# Side-chain swaps in a minibinder against a Pseudomonas phage protein

The target is a Pseudomonas phage protein of the HK97 gp10 family.

Target sequence: MIDPIEHPSVRGKLSAKYLEMIRELDTIHFMLRDQAIELRDAFFADAKREGKILYRTVQVKVNKQESVSIIWKRVSFVDLPGGKKKQRTTAIPKGKGHSYREDAVVKKADYWLQQLFHTYEPKFAIIRESLVSNMKARKTLLELQRRVNANPPIE

Starting binder sequence: MDFDLDSFLARYDSSILEGDLDLEEAEERVEAYREFRSSPEASARDKAKVSAFIELQERAIAELSR

A model of the two together, with the target as the first chain:
């Protein structure tokens, strides 16, 4: 038998519980960001050991809303007037889904870089999917909290 | 004390091999990484991380210099 909920303090307790869950999802979000950064750093450590110019790089970008993007980029060297050169980076489109296609990123790259992409991109894809799923769960909990705050006590 | 390290790397961490850089800009970035690596407050882990950044950018600098 469930006692009716008729007092604002009981509704406040339910709302506080949803807030605690939302805060845990925010903690998980920052753990996922940190995992992405650790993977990126491991990629750079592996690339360092090859002793060659890195023509593909990966960025873990955190915007002001704390949204996390994991972006593969092409590194190129372009000739400028006066015999000068410039380093240029260009983001590679991912498209829909959580994974970059190998042929979009490393089709014309050296074999060692293709192997690094095979090692790291599946792990990045899991993190991208986890970030999206975490955000969806957060939105659901916010809506449930909103409903508790708007509804009269259960009687 | 990792406070200064975190601020410095936040500024430059997203910049490894990033952007449109001429030779002078690439050299300035390597110098900033070297200054950080020389800090007594940098951990061995952070020194290793920044050392990778330096080596990768120096390879690009060699290409820029050709």
């Amino acid at each position: 038998m469930i006692d009716p909920i008729e007092h604002p303090s009981v509704r406040g307790k339910l709302s506080a519980k949803y807030l605690e869950m939302i805060r845990e999802l925010d903690t998980i979000h920052f753990m996922l960001r940190d995992q992405a950064i650790e993977l990126r750093d491991a990629f750079f450590a592996d690339a360092k050991r090859e002793g060659k110019i890195l023509y593909r790089t990966v960025q873990v970008k955190v915007n002001k809303q704390e949204s996390v993007s994991i972006i593969w980029k092409r590194v190129s060297f372009v000739d400028l007037p006066g015999g000068k050169k410039k380093q240029r980076t260009t983001a590679i489109p991912k498209g829909k889904g959580h994974s970059y296609r190998e042929d979009a990123v490393v089709k014309k790259a050296d074999y060692w870089l293709q192997q690094l992409f095979h090692t790291y991109e599946p792990k990045f894809a899991i993190i991208r999917e986890s970030l999206v799923s975490n955000m969806k769960a957060r939105k659901t909990l916010l809506e449930l909290q909103r409903r508790v705050n708007a509804n009269p006590p259960i009687e | 004390m990792d406070f200064d390290l975190d601020s410095f790397l936040a500024r430059y961490d997203s910049s490894i091999l990033e952007g449109d850089l001429d030779l002078e800009e690439a050299e300035e970035r390597v110098e900033a990484y070297r200054e950080f690596r020389s800090s007594p407050e940098a951990s061995a882990r952070d020194k290793a991380k920044v050392s990778a950044f330096i080596e990768l950018q120096e390879r690009a600098i060699a290409e820029l210099s050709r």

All structures and effects on binding described here come from computation, not experiment.

(1) L23W replaces binder Leu23, a helix 2 residue that only grazes target Lys85. Bearing this swap, the binder is predicted to bind much less strongly than the starting design. No reliable bound arrangement emerges. Losing so marginal a contact hardly explains this; the rigid, bulky indole may be difficult to accommodate.

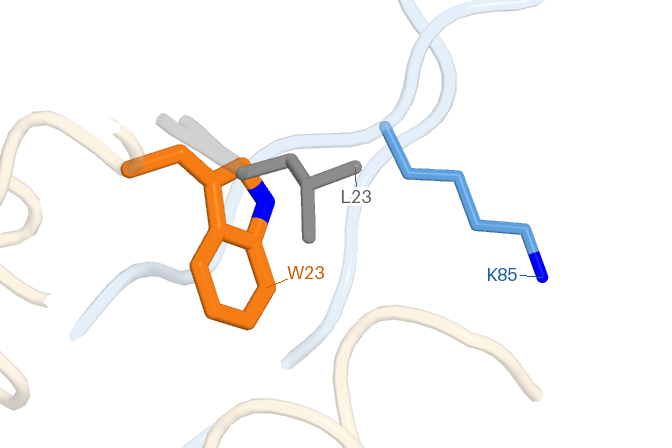
L23W, laid onto the earlier design's pose, beside target Lys85, with the old side chain gray, the new one orange and target residues blue. The close-ups each come from a single predicted structure, whose polar contacts are dashed; some don't hold up in repeat predictions, and the text doesn't count them.

(2) Q57I replaces a helix 3 glutamine that hydrogen-bonds to target Gln87. Compared with the starting design, the mutant is greatly impaired in predicted binding. Ile57 makes no lasting target contact, and binder Glu18 loses its salt bridge to target Lys73. The polar amide probably helps position the binder, which a hydrocarbon cannot do in the same way.

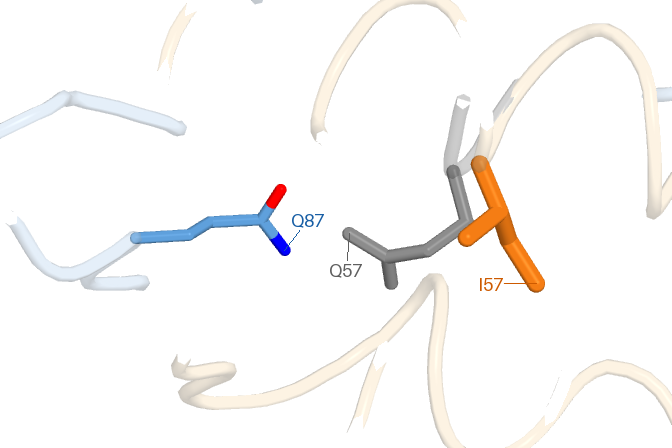
Q57I with target Gln87.

(3) A52V enlarges a helix 3 alanine that rests against target Lys48. In predicted binding, the mutant has the advantage over the starting design, and the swap is kept. Val52 reaches Phe44 and Ala45 as well as Lys48, so its two added methyl groups likely fill nonpolar space along the target helix.

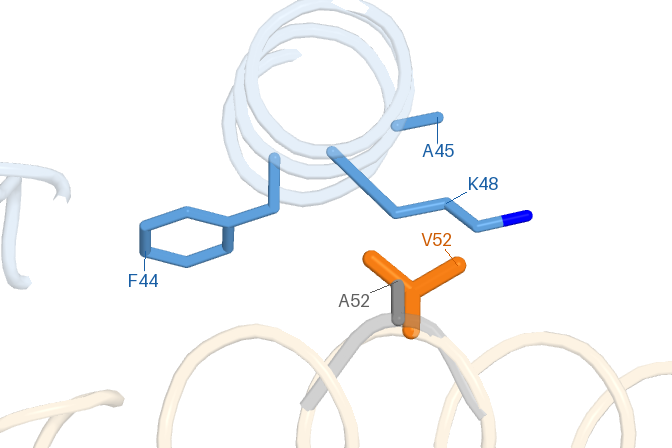
A52V with target Phe44, Ala45 and Lys48.

(4) E55K reverses the charge of binder Glu55, which lies in helix 3 and forms a salt bridge with target Lys48. Relative to the best design so far, the swap makes the predicted interaction much weaker. The binder cannot be placed reliably, plausibly because an attractive pair becomes two facing positive charges.

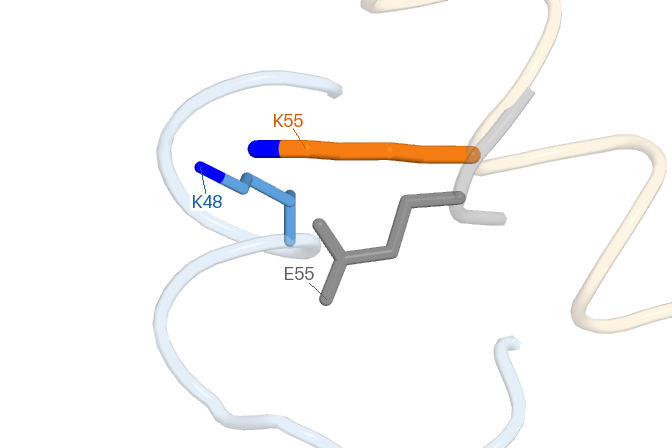
E55K, laid onto the earlier design's pose, with target Lys48.

(5) D20W replaces a binder loop aspartate that pairs with target Lys86 and Arg88 and hydrogen-bonds to the Thr89 backbone. With tryptophan here, the binder is expected to bind less strongly. Trp20 lies against target Val78, Lys86 and Arg88, and nearby loop contacts shift. The added packing apparently does not repay the lost salt bridges and hydrogen bond.

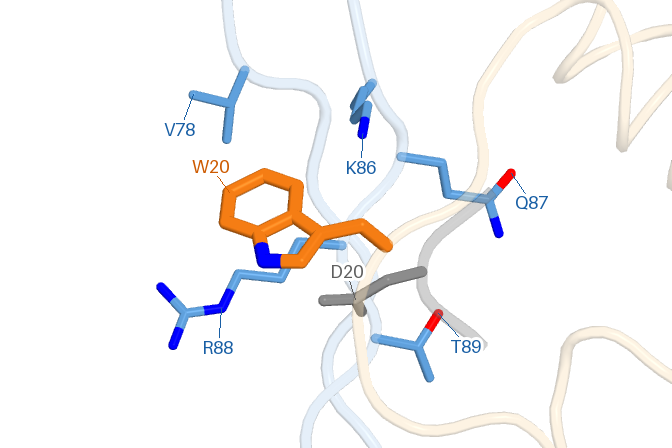
D20W with target Val78, Lys86, Arg88 and Thr89.

(6) E55D+E63D shortens two helix 3 glutamates: Glu55 pairs with target Lys48, while Glu63 pairs with Lys85 and touches Ile53 and Phe77. Carrying both swaps, the binder falls far behind the best design so far in predicted binding. Asp55 retains its salt bridge, whereas Asp63 keeps only the packing. Insufficient reach at position 63 is a possible cause, but the two swaps are not separated.

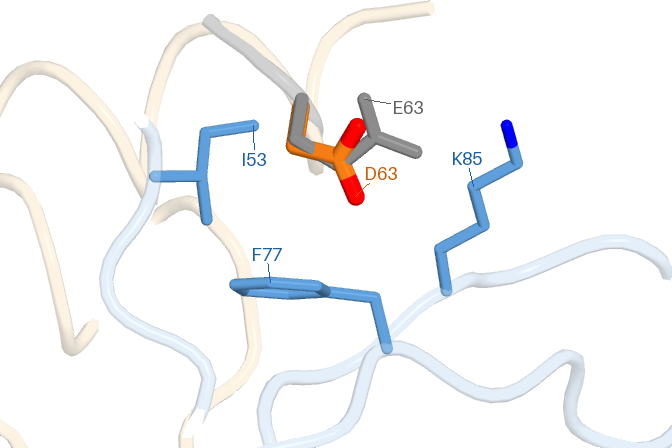
E63D with target Ile53, Phe77 and Lys85.

(7) E55F puts an aromatic ring in place of the glutamate paired with target Lys48. The computed binding comparison strongly favors the best design so far. As with lysine here, no dependable complex is obtained, suggesting that the position needs a negative charge and that avoiding repulsion is not enough.

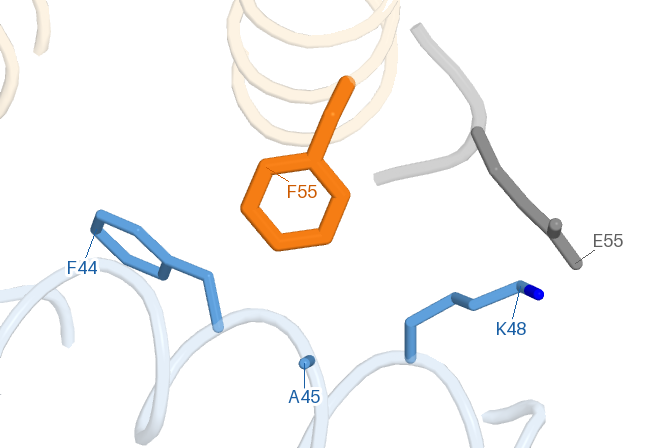
E55F, laid onto the earlier design's pose, with target Phe44, Ala45 and Lys48.

(8) D20S+L64F changes the loop aspartate paired with target Lys86 and Arg88, and a helix 3 leucine lying against target Phe77, Lys85, Lys86 and Gln87. Together the swaps weaken the predicted interaction. Phe64 keeps the leucine's partners, but Ser20 only brushes the target, and binder Glu55 and Glu63 lose their salt bridges. Removing the charge at position 20 may contribute, as with D20W, though the ring could also disturb the helix.

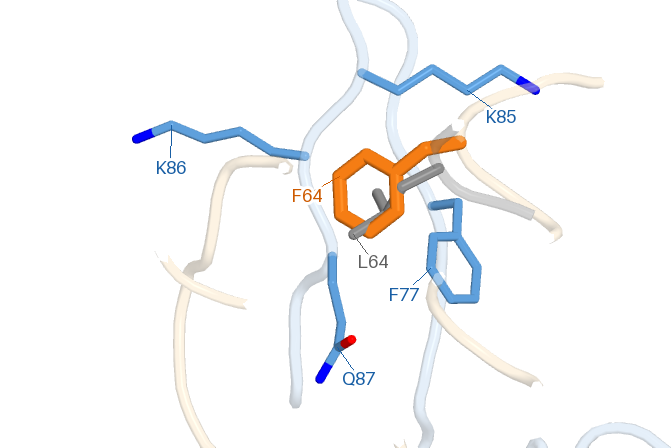
L64F with target Phe77, Lys85, Lys86 and Gln87.

(9) I16V+E35A trims binder loop residue Ile16, which touches target Phe44 and hydrogen-bonds through its backbone to Thr57, and replaces Glu35, a helix 2 residue without a regular target partner. Bearing both swaps, the binder is predicted to bind more strongly, and both are carried forward. Val16 preserves the contacts and Ala35 makes none, while binder Ser15 and Gly19 gain hydrogen bonds to target Thr57 and Gln87, respectively. The loop may settle better, but neither swap can be credited alone.

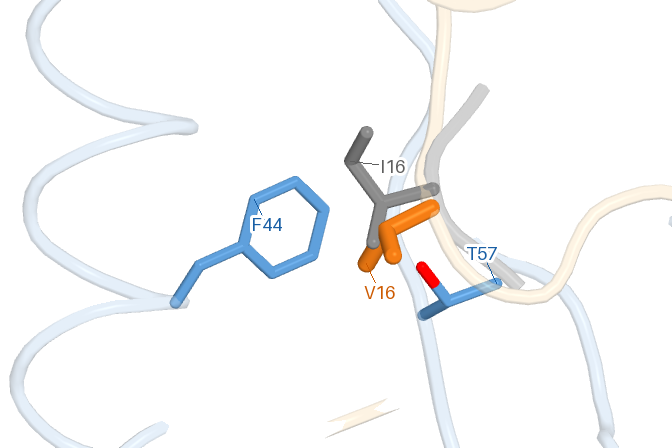
I16V with target Phe44 and Thr57.

(10) V16N+L21P alters two binder loop residues: Val16, against target Phe44 and Thr57, and Leu21, which packs against target Gln87 and shares a backbone hydrogen bond with it. The mutant is severely impaired in modelled binding. Asn16 holds no steady contact, Pro21 keeps only the packing, and binder Ser14 and Ser15 lose hydrogen bonds. Asparagine suits an aromatic neighbor poorly and proline lacks a backbone NH, so either could unsettle the loop.

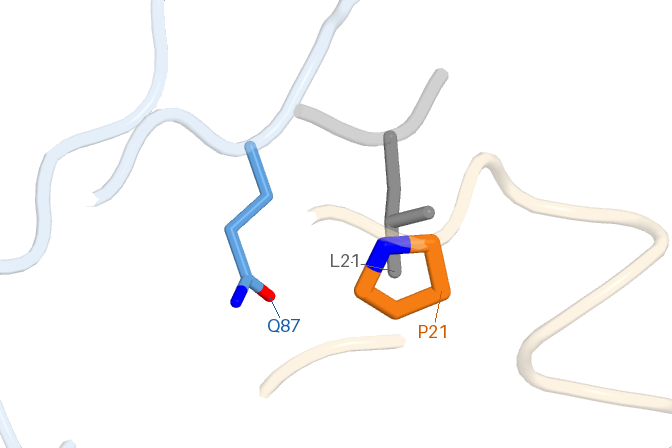
L21P with target Gln87.

(11) K49E reverses the charge of a helix 3 lysine that forms a salt bridge with target Asp41 and lies near Arg40. In expected binding, the best design so far has the advantage. Glu49 still touches Asp41, now with a like charge, which presumably outweighs any relief from repulsion by Arg40.

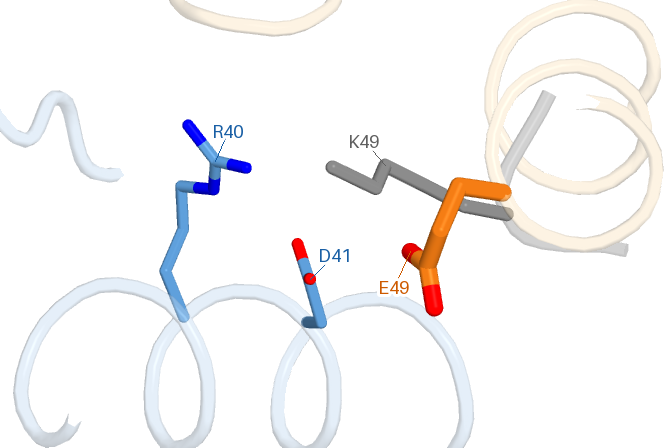
K49E with target Arg40 and Asp41.

(12) L21H replaces the loop leucine held against target Gln87 by packing and a backbone hydrogen bond. The swap makes the computed interaction weaker. His21 keeps both contacts, so the cause is not evident locally. Binder Ser14 and Ser15 lose hydrogen bonds to target Arg40, Thr57 and Val58, hinting that the polar ring shifts the loop.

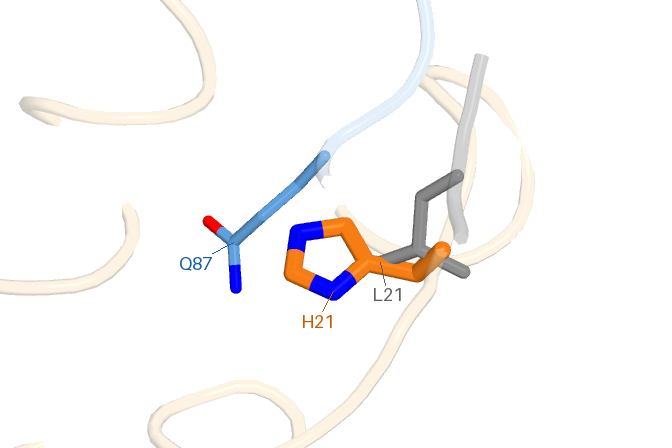
L21H with target Gln87.

(13) L56K+R59V changes two helix 3 residues. Leu56 sits among target Phe44, Ala47, Lys48 and Leu54, and Arg59 hydrogen-bonds to the backbone of target Ala47, Lys48 and Lys52. With these swaps, the binder is predicted to bind far less strongly. No trustworthy bound arrangement is found. Placing a charge in a largely nonpolar patch and removing arginine's hydrogen-bond donors could each be responsible.

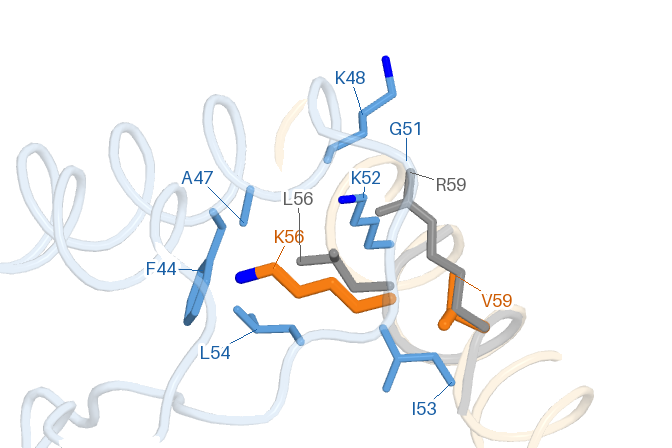
L56K+R59V, laid onto the earlier design's pose, with target Phe44, Ala47, Lys48, Lys52 and Leu54.

(14) S14H enlarges a binder loop serine whose backbone hydrogen-bonds to target Arg40. Predicted binding is essentially unchanged, and the swap is not retained. His14 loses that bond and only skims Arg40 and target Val60, so the ring seems to be tolerated without adding anything useful.

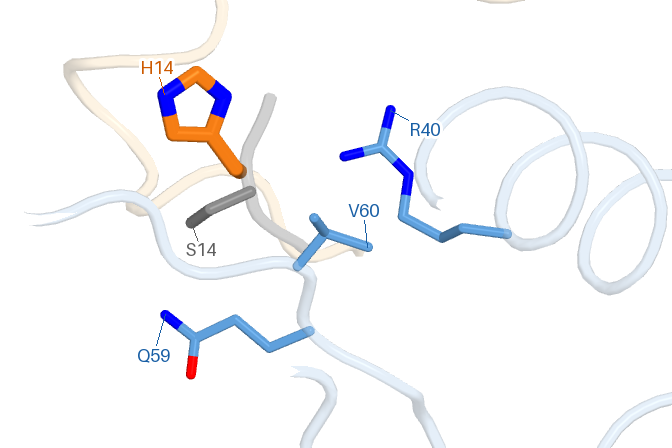
S14H with target Arg40, Gln59 and Val60.

(15) S14G removes the side chain of that serine next to target Arg40. The computed binding comparison favors the mutant, which becomes the best design so far. Gly14 keeps the Arg40 bond and adds a backbone-to-backbone hydrogen bond with target Val60. Glycine's small size and flexibility probably let the loop approach the target strand more closely than serine or histidine allows.

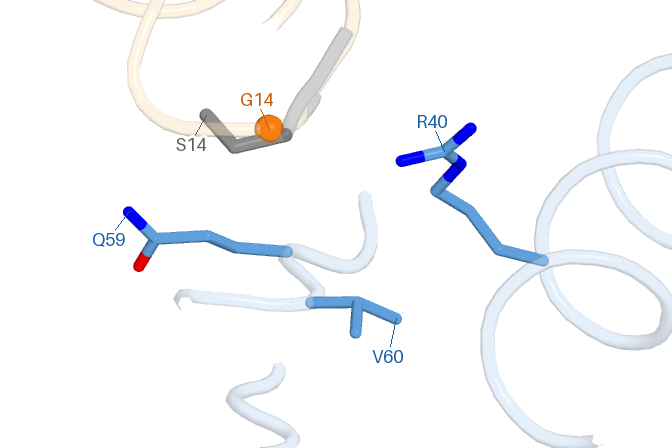
S14G with target Arg40, Gln59 and Val60.

(16) L21I substitutes an isomer for the leucine beside target Gln87. The predicted interaction is neither stronger nor weaker, and leucine stays. Ile21 preserves the packing and backbone hydrogen bond. Taken with the histidine and proline mutants, this suggests a preference for an aliphatic residue with a free backbone NH.

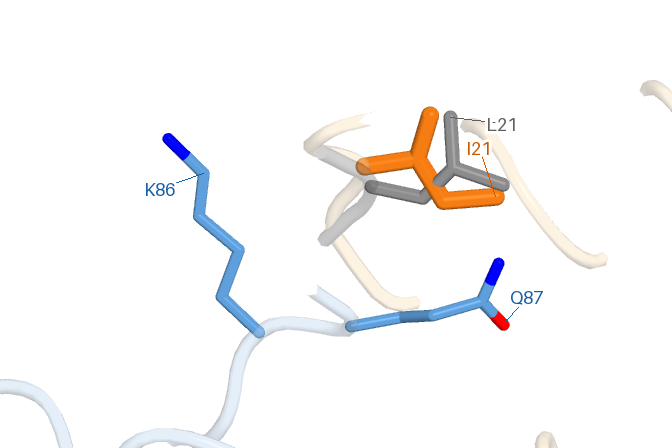
L21I with target Lys86 and Gln87.

(17) L23R introduces a charge at the helix 2 leucine that grazes target Lys85. Bearing arginine, the binder is expected to bind about as strongly as before, and the swap is dropped. Arg23 is equally peripheral, and its flexible chain may find room where tryptophan's ring could not.

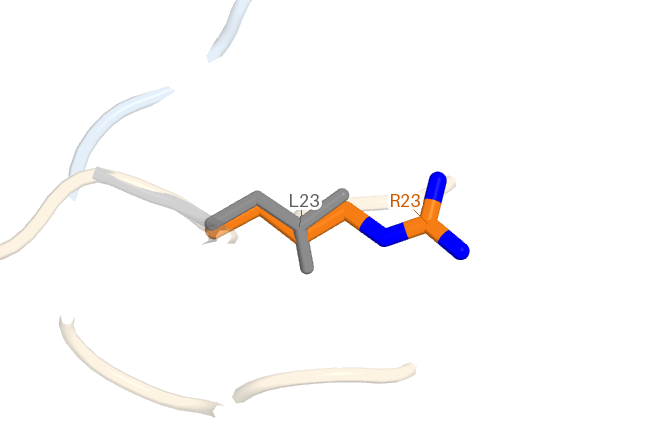
L23R, with no target residue near enough to be drawn.

(18) D20W+V52W replaces binder Asp20, paired with target Arg88, and Val52, nestled against target Phe44, Ala45 and Lys48. The mutant is greatly impaired in predicted binding. Trp20 again trades polar bonds for packing, Trp52 touches target Asp41 instead of Phe44, and binder Asp13 and Gly14 lose backbone hydrogen bonds. D20W alone was unfavorable in an earlier design; the larger loss here suggests that tryptophan may also be too big for position 52.

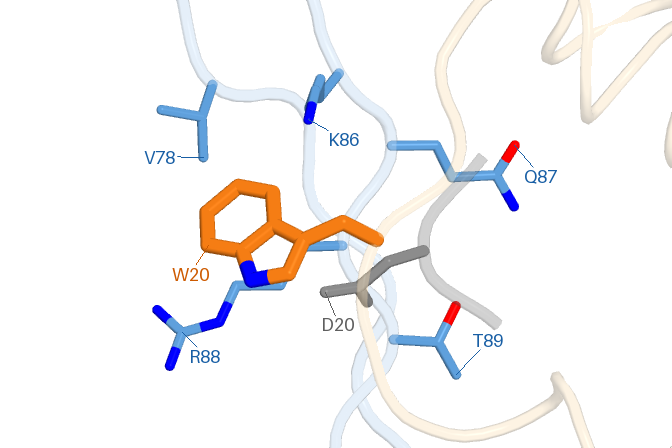
D20W with target Val78, Lys86, Arg88 and Thr89.

(19) D22P replaces a binder loop aspartate in glancing contact with target Lys85 and Lys86. In modelled binding, the mutant and the best design so far are roughly tied, and aspartate remains. Pro22 is similarly marginal, although binder Asp20 loses its hydrogen bond to target Thr89. Proline is probably tolerated because this residue makes no backbone bond to the target.

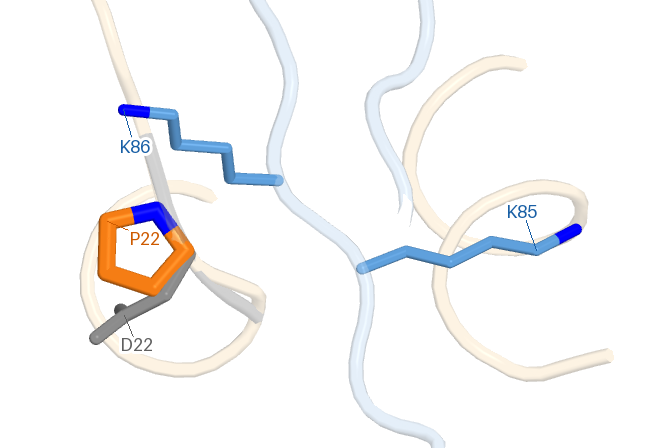
D22P with target Lys85 and Lys86.

The best design overall is mutant 15, which carries S14G+I16V+E35A+A52V. It has a confidently modelled interface and is predicted to bind much more strongly than the starting design.

Final binder sequence: MDFDLDSFLARYDGSVLEGDLDLEEAEERVEAYRAFRSSPEASARDKAKVSVFIELQERAIAELSR

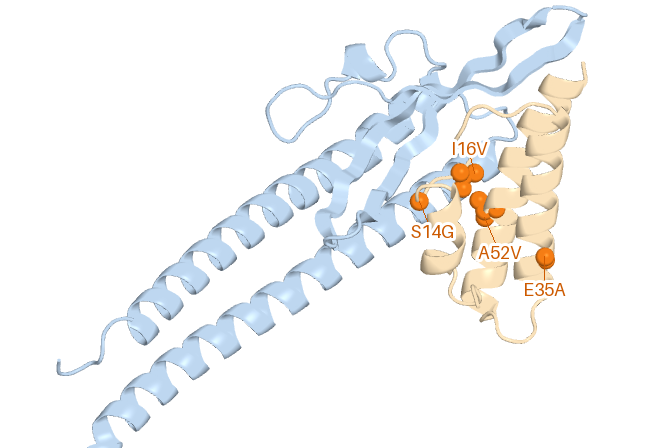
The final complex, with the target pale blue, the binder pale orange and side chains that differ from the start as orange spheres.

The predictions favor a binder that engages this target with both a helix and a loop. On helix 3, they favor moderately sized nonpolar residues, Val52 and Leu56, against the patch around target Phe44, with Leu64 against Phe77. Around these, binder Lys49 complements target Asp41, Glu55 complements Lys48, and Glu63 reaches Lys85. Binder Gln57 hydrogen-bonds to target Gln87, and Arg59 to the backbone at the end of the target helix. The support for Leu56, Arg59, Glu63 and Leu64 comes from their contacts and from paired swaps only.

In the loop spanning binder residues 13 to 21, the predictions favor backbone hydrogen bonds to the target's strands, with glycine at 14, a compact nonpolar residue at 16, aspartate at 20 facing target Arg88, and leucine or isoleucine at 21. They disfavor reversing paired charges, replacing polar contacts with hydrophobic bulk, placing tryptophan at 20 or 23 and probably 52, and putting proline where the backbone bonds to the target.